Engineer: The target is the RNA polymerase sigma-70 region 2 domain-containing protein from the Parcubacteria group.

Target sequence: MEDDIKQLGEYTNWPQRKTFKEEKEMVRIAVENHEDNAMRKYLTTLIKYWIEDFKINQPQIKLTEEEFLEASLMYLELGLKQYYKRVKEGNIGFKFSTYFEWFIRQGFLDYFKQKDGNR

Starting minibinder sequence: SFRKELEETRKLAEEGKYDEVFKRLKKILKFIKDKKKQKILKNKYEDIEEQTDPEAIKMMLLELINSLMNVLD

Predicted complex (target, then binder):
Amino acid sequence: MEDDIKQLGEYTNWPQRKTFKEEKEMVRIAVENHEDNAMRKYLTTLIKYWIEDFKINQPQIKLTEEEFLEASLMYLELGLKQYYKRVKEGNIGFKFSTYFEWFIRQGFLDYFKQKDGNR
Amino acid sequence: SFRKELEETRKLAEEGKYDEVFKRLKKILKFIKDKKKQKILKNKYEDIEEQTDPEAIKMMLLELINSLMNVLD
């Protein structure tokens, strides 16, 4: 997954977000088939957007591009596991990409804490 | 400076008056000069409009307002 994100590093276009309805269908298929490759691939297309959004919201936190990419993977598996649980419980009112943005931001924050604390 | 307007908008979001918050933020977004940042924050605004969970809406609106303060201050 990290290598796939690095290959997307040359994107100059704005990320193409799926609608809520399209995300629900993608997730429904993934849960039904017990395979989350489509969800992982979709998240990869959003990583650069989430990095730029975080830089706007938290400009005092300084990470390099490589550090942002590494940090974006920190909570990937946990986020997928927890969203899967919500879907199985019938709780689909929270858009997948929006829910997952929280895990990405926590990865950026905690990566920075570890970097700052190791000084 | 948009600081006073954004502070008023934050207060409205804390009070749960989301329809007015959306109306104000839609107008404020047009004043962002950096077109890349404008597109990023408009995308976030549109994502919030799709949410149905009031707690998620509130948190995301407060985050968007914070980002706007950083861009427009």

Analyst: Every structure and every effect on binding discussed here is computed, not measured.

Engineer: What happens with I40->E and E63->M together in the binder?

Analyst: The mutant ranks far worse than the starting design. Binder I40 originally nestles among target W14, Y49, E52, D53 and I56, while binder E63 forms a salt bridge with target R105. The mutant has no reliable placement on the target. Putting a carboxylate beside two acidic residues could be costly, as could losing the salt bridge, but the two effects cannot be separated.

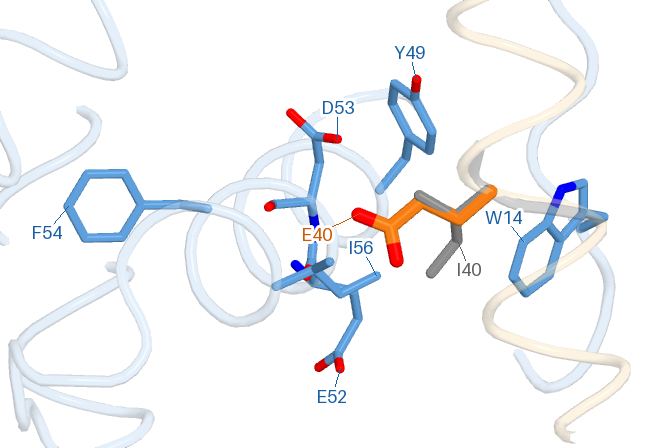
Binder I40->E is overlaid on the earlier pose near target W14, Y49, E52 and D53, with the old side chain gray, the new one orange and target residues blue. Dashes in these pictures mark polar contacts in a single prediction; only those that persist from model to model count as bonds in the text.

Engineer: How does L41->V do on the starting design?

Analyst: It is predicted to be severely damaging, so the start remains the current lead. L41, on binder helix 3, rests against target I56, and with valine the binding arrangement becomes uncertain. Valine is still hydrophobic, but it is shorter and less suited to helices, so it may fail to hold that contact.

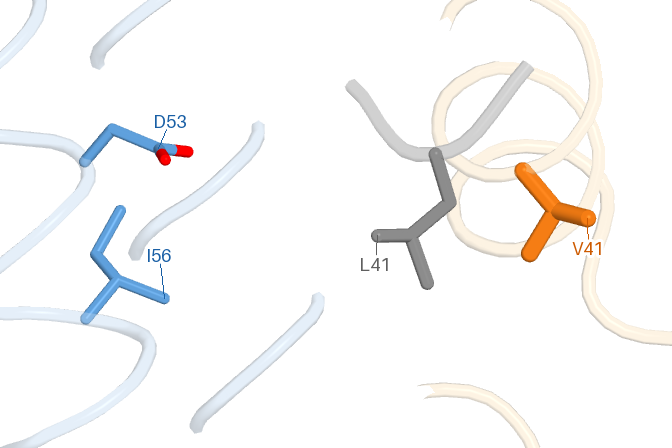
Binder L41->V is shown beside target D53 and I56.

Engineer: What about A56->I with S67->V, both on binder helix 4?

Analyst: That pair ranks much worse. In the current lead, binder A56 only grazes target F94, and binder S67 hydrogen-bonds to target N57. No dependable complex emerges for the mutant. Valine cannot make serine's hydrogen bond, which is a possible cause, though this pair isolates neither substitution.

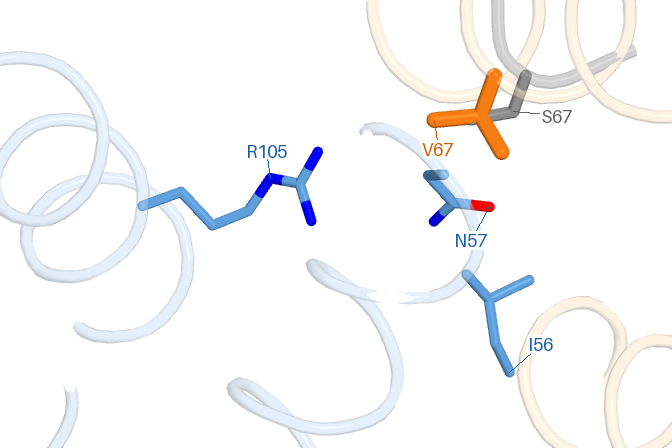
Binder S67->V appears with target I56, N57 and R105.

Engineer: And S67->T alone?

Analyst: It ranks far worse too. Threonine keeps a hydroxyl that could in principle bond to target N57, yet the binder's position is no longer well defined. I infer that the extra methyl group crowds the site or sits poorly in the helix.

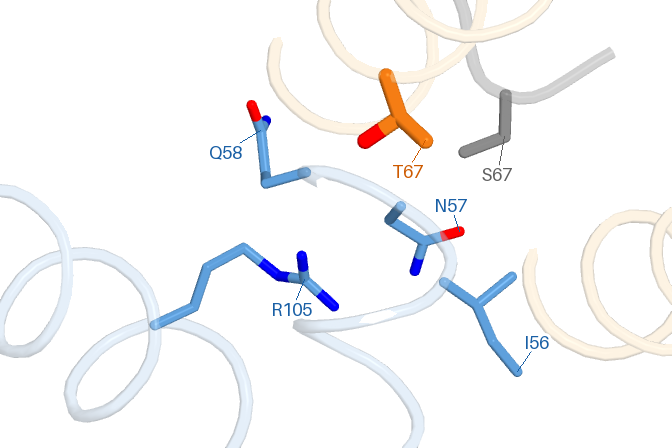
Binder S67->T is drawn near target I56, N57 and Q58.

Engineer: What does L41->F do?

Analyst: The prediction is heavy damage. Leucine's contact with target I56 gives way to an unresolved interface. Since both a smaller and a larger hydrophobic residue fare badly here, leucine's particular shape probably matters.

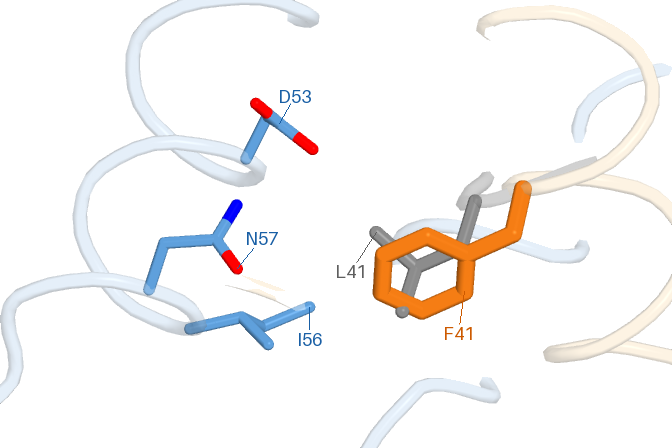
Binder L41->F is shown with target D53, I56 and N57.

Engineer: How about K36->V, on binder helix 3?

Analyst: This mutant ranks worse. Binder K36 lies against target W14, and the valine version cannot be placed with confidence. Lysine's long, flexible chain may reach the target surface where a short, branched one cannot.

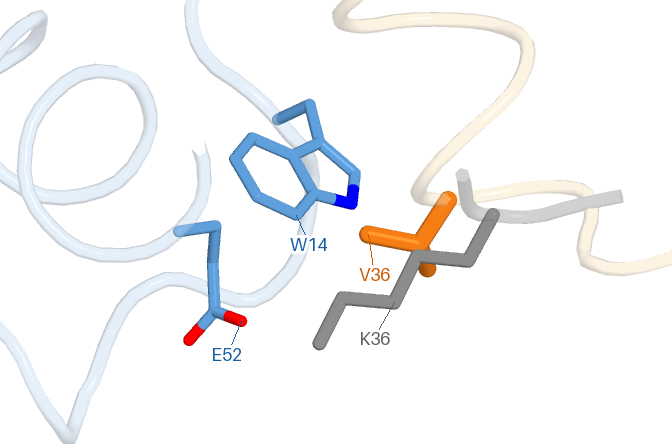
Binder K36->V appears beside target W14 and E52.

Engineer: What is the result for E63->W, on binder helix 4?

Analyst: It is predicted to be advantageous and becomes the current lead. Glutamate's salt bridge with target R105 goes, but the backbone hydrogen bond to target N57 stays. Tryptophan lies against target F54, N57 and R105 and hydrogen-bonds to target D53. Elsewhere, binder N66 gains a hydrogen bond to target N57, while binder D47 and Q51 give up some contact with target T98. A broad ring carrying a hydrogen-bond donor seems to suit this mixed aromatic and polar patch.

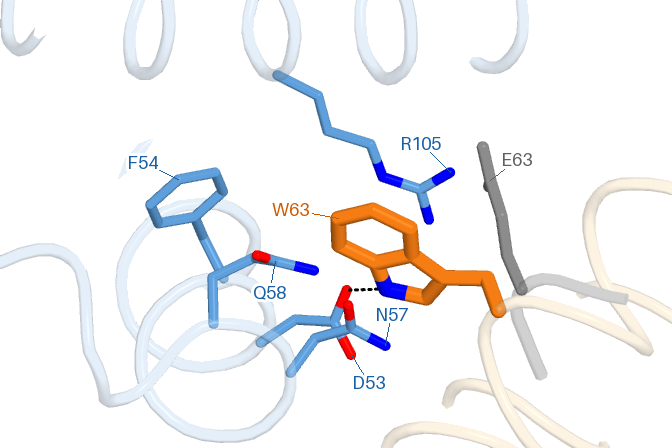
Binder E63->W is drawn among target D53, F54, N57 and R105.

Engineer: With W63 in place, how does L41->V fare?

Analyst: Again it ranks far worse. Leucine still touches target I56 in the current lead, and valine again leaves no trustworthy arrangement. The tryptophan on helix 4 apparently cannot compensate for this change on helix 3.

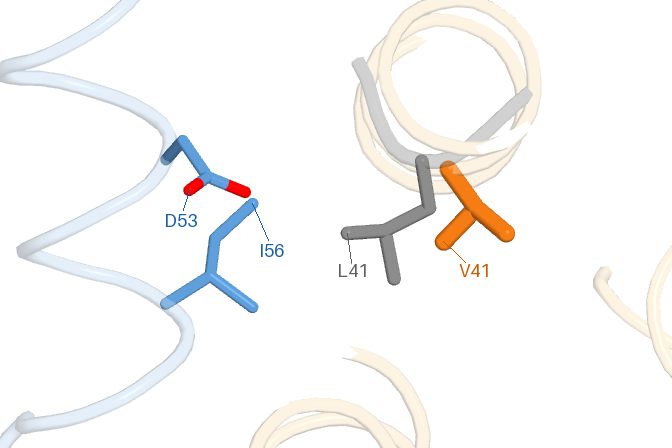
Binder L41->V is overlaid on the earlier pose beside target D53 and I56.

Engineer: What about M60->N together with S67->N?

Analyst: The combination is predicted to be very damaging. Binder M60 contacts target T98 and W102, and binder S67 bonds to target N57, but the mutant's contacts are too uncertain to read. Asparagine might be too short at 60 or too bulky at 67, and either could account for the result.

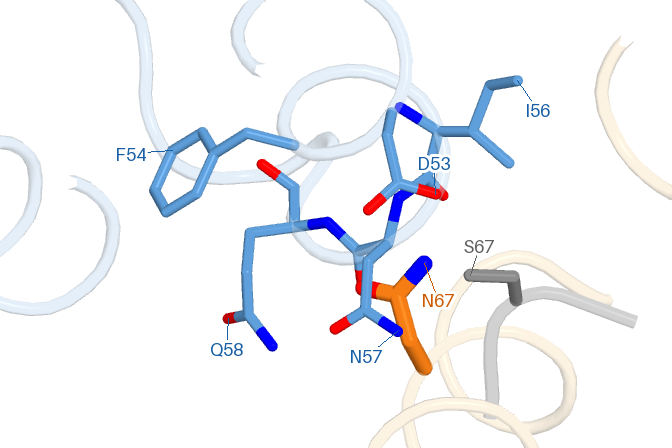
Binder S67->N is superimposed on the earlier pose near target I56, N57 and Q58.

Engineer: And A56->I by itself?

Analyst: It ranks better, so the current lead now carries I56 and W63. Binder residue 56 touches target F94 both before and after, so no new partner explains the gain. The larger hydrophobic side chain may simply cover the ring more fully. This also points toward S67->V as the problem in the earlier pair, although that mutant lacked W63.

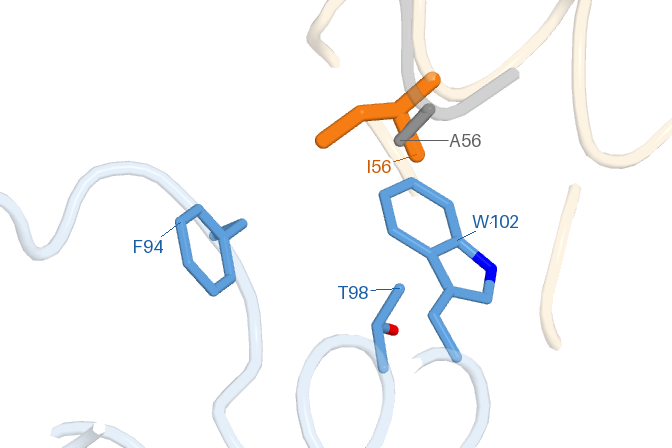
Binder A56->I is shown with target F94, T98 and W102.

Engineer: How do K37->R and W63->Y do together?

Analyst: They rank much worse. Binder K37 leans on target I56, and binder W63 spans target D53, F54, N57 and R105. The mutant settles into no convincing complex. Both substitutions preserve chemical class, which suggests that exact shape matters in at least one of these positions.

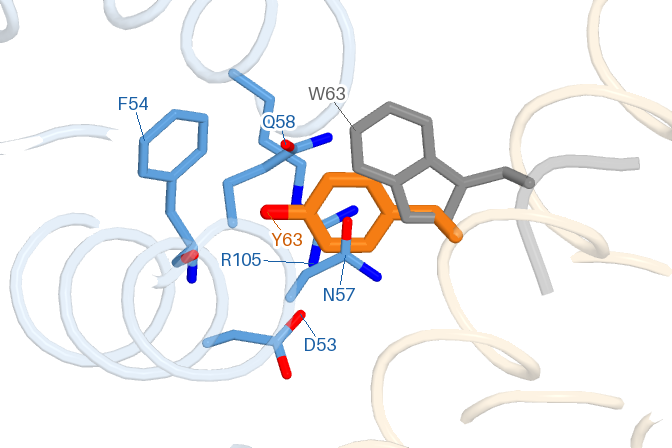
Binder W63->Y appears among target D53, F54, N57 and R105.

Engineer: What happens with K44->H, on binder helix 3?

Analyst: It is predicted to be damaging. Lysine forms a salt bridge with target E101, despite lying near the positive target R105. Histidine instead hydrogen-bonds to target Y49, and binder K36 picks up contact with target W14. Those additions seem not to repay the loss of the charge pair, histidine being shorter and mostly neutral.

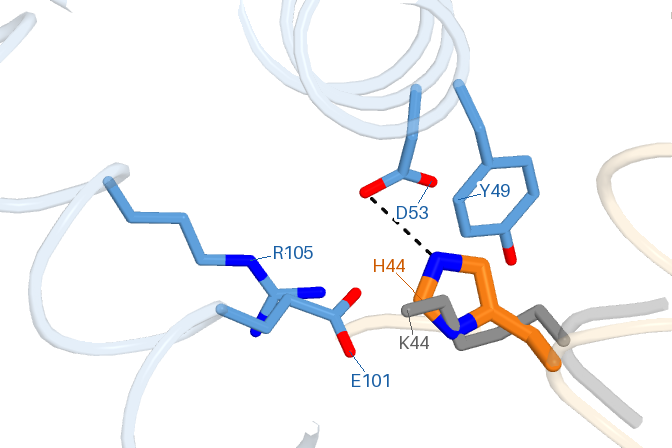
Binder K44->H is drawn with target Y49, D53, E101 and R105.

Engineer: What about W63->A?

Analyst: That mutant ranks far worse. Alanine keeps the backbone hydrogen bond to target N57, but loses the bond to target D53 and the ring's contacts with target F54, N57 and R105. Binder N66 also loses a hydrogen bond to target N57. This supports the idea that the tryptophan side chain itself anchors helix 4.

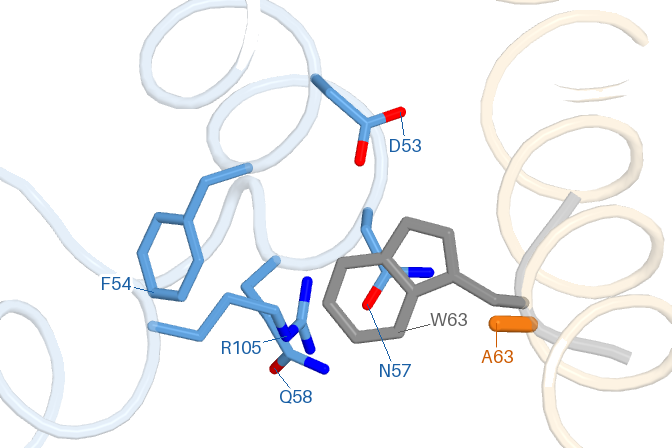
Binder W63->A is shown near target D53, F54, N57 and R105.

Engineer: How does S67->E compare with the current lead?

Analyst: It is predicted to be strongly damaging. Serine's hydrogen bond to target N57 is replaced by an interface too uncertain to describe. Glutamate can accept hydrogen bonds, but it may be too long for the space, in line with the other substitutions at 67 so far.

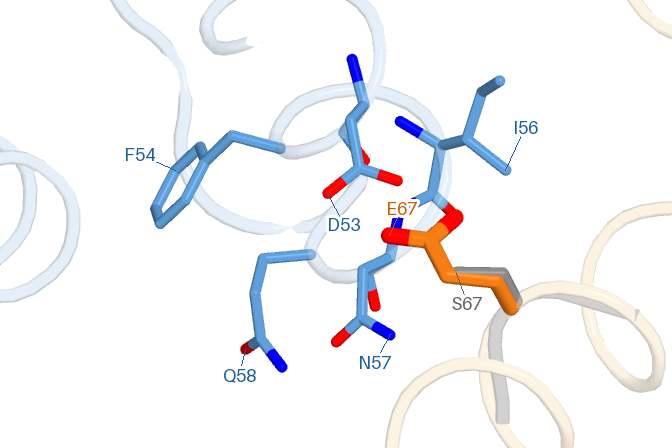
Binder S67->E is overlaid on the earlier pose near target D53, I56 and N57.

Engineer: And T9->S with K44->R?

Analyst: The pair is predicted to be tolerated, ranking about the same, and is not carried forward. Position 9, on binder helix 1, has no consistent target contact either way. Arginine at 44 keeps the salt bridge with target E101, adds one with target D53 and makes a backbone hydrogen bond to target Y49, while binder I40 loses its own to that residue. The positive target R105 remains close. Keeping the charge seems sufficient, with no net benefit from the extra salt bridge.

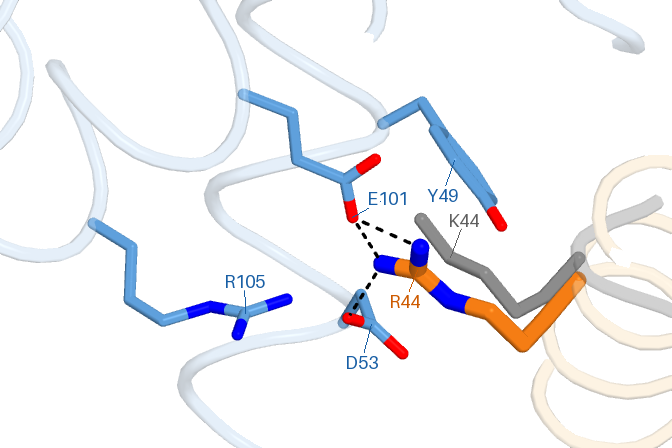
Binder K44->R appears with target Y49, D53, E101 and R105.

Engineer: What do I40->L and I56->V do in the binder?

Analyst: They leave the ranking essentially unchanged, and the current lead stays. Leucine at 40 meets the same target residues as isoleucine, without the backbone hydrogen bond to target Y49. Valine at 56 touches target W102 instead of F94. Binder L41 loses contact with target I56, while binder N43 gains a backbone hydrogen bond to target R17 and binder W63 settles against target D53. Similar hydrophobic residues appear acceptable here, at least in combination.

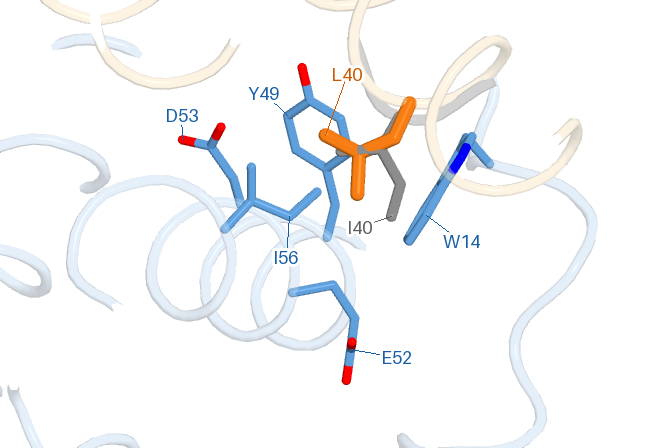
Binder I40->L is drawn among target W14, Y49, E52, D53 and I56.

Engineer: What is the outcome of S67->M?

Analyst: It ranks far worse. Methionine has no hydroxyl to offer target N57, and the binder finds no well-supported position. Every replacement at 67, polar or not, is larger than serine, so limited room is the simplest inference.

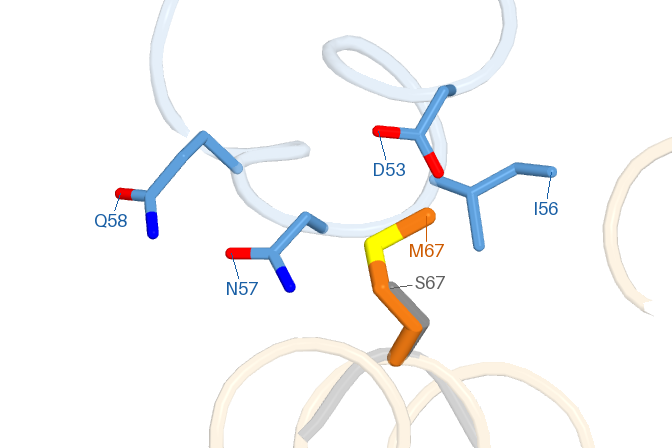
Binder S67->M is superimposed on the earlier pose beside target I56, N57 and Q58.

Engineer: How about Q51->E with M60->E?

Analyst: This mutant is predicted to be advantageous and becomes the current lead. In the binder's loop, E51 keeps glutamine's hydrogen bond to target T98 and adds a salt bridge with target R17. On helix 4, M60 only brushes target T98 and W102, whereas E60 rests against W102, hydrogen-bonds to it and pairs with target R105, though it lies near the negative target E101.

Binder D47 also trades its salt bridge with target K95 for a hydrogen bond to target Y49, and is no longer close to E101. Binder W63 gains contact with target D53, and binder I40 loses its backbone bond to target Y49. Matching the target's arginines with carboxylates plausibly helps, but neither substitution can be credited alone.

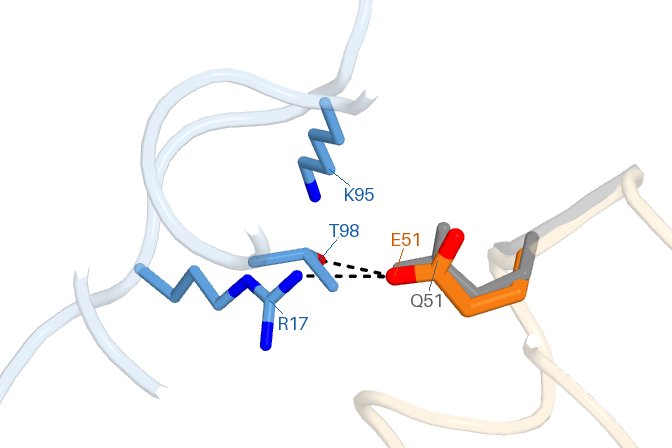
Binder Q51->E is shown with target R17, K95 and T98.

Engineer: Which design ranks best overall?

Analyst: The one carrying Q51->E, A56->I, M60->E and E63->W. It ranks far better than the start, and its interface is predicted with confidence.

Its sequence is: SFRKELEETRKLAEEGKYDEVFKRLKKILKFIKDKKKQKILKNKYEDIEEETDPEIIKMELLWLINSLMNVLD

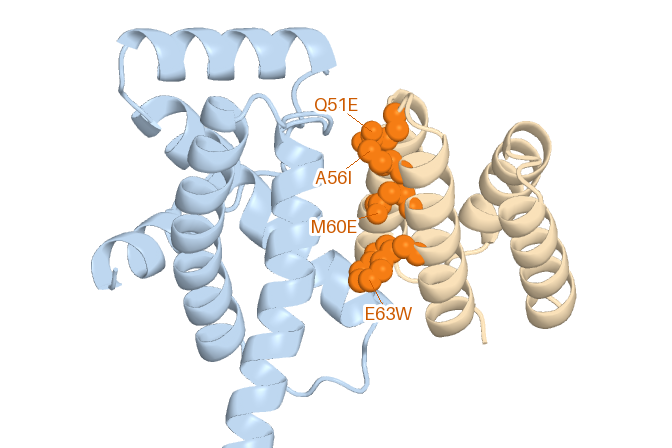
The whole final complex is shown with the target pale blue, the binder pale orange and the side chains that differ from the start as orange spheres.

Engineer: What does this target want from a binder?

Analyst: The predictions favor well-fitted hydrophobic contacts from binder helices 3 and 4, bordered by complementary charges. On helix 3, that means isoleucine, or perhaps leucine, at 40 against target W14, Y49 and I56, with leucine at 41 beside target I56. Lysine is preferred to valine at 36, where it pairs with target E52 in the final design. Position 44 suits a long, positive side chain directed at target E101.

On helix 4, they favor tryptophan at 63 across target D53, F54, N57 and R105, a small serine at 67 bonding to target N57, and a branched hydrophobic residue at 56 near target F94 and W102. Glutamates at loop position 51 and helix position 60 are favored as a pair, facing target R17 and R105.

The predictions argue against enlarging binder S67, replacing L41 with valine or phenylalanine, putting histidine at 44 or trimming W63 to alanine. Glutamate at 40, arginine at 37, asparagine at 60 and methionine or tyrosine at 63 also deserve caution, although each appears only in a poorly ranked pair, so its individual effect is unknown.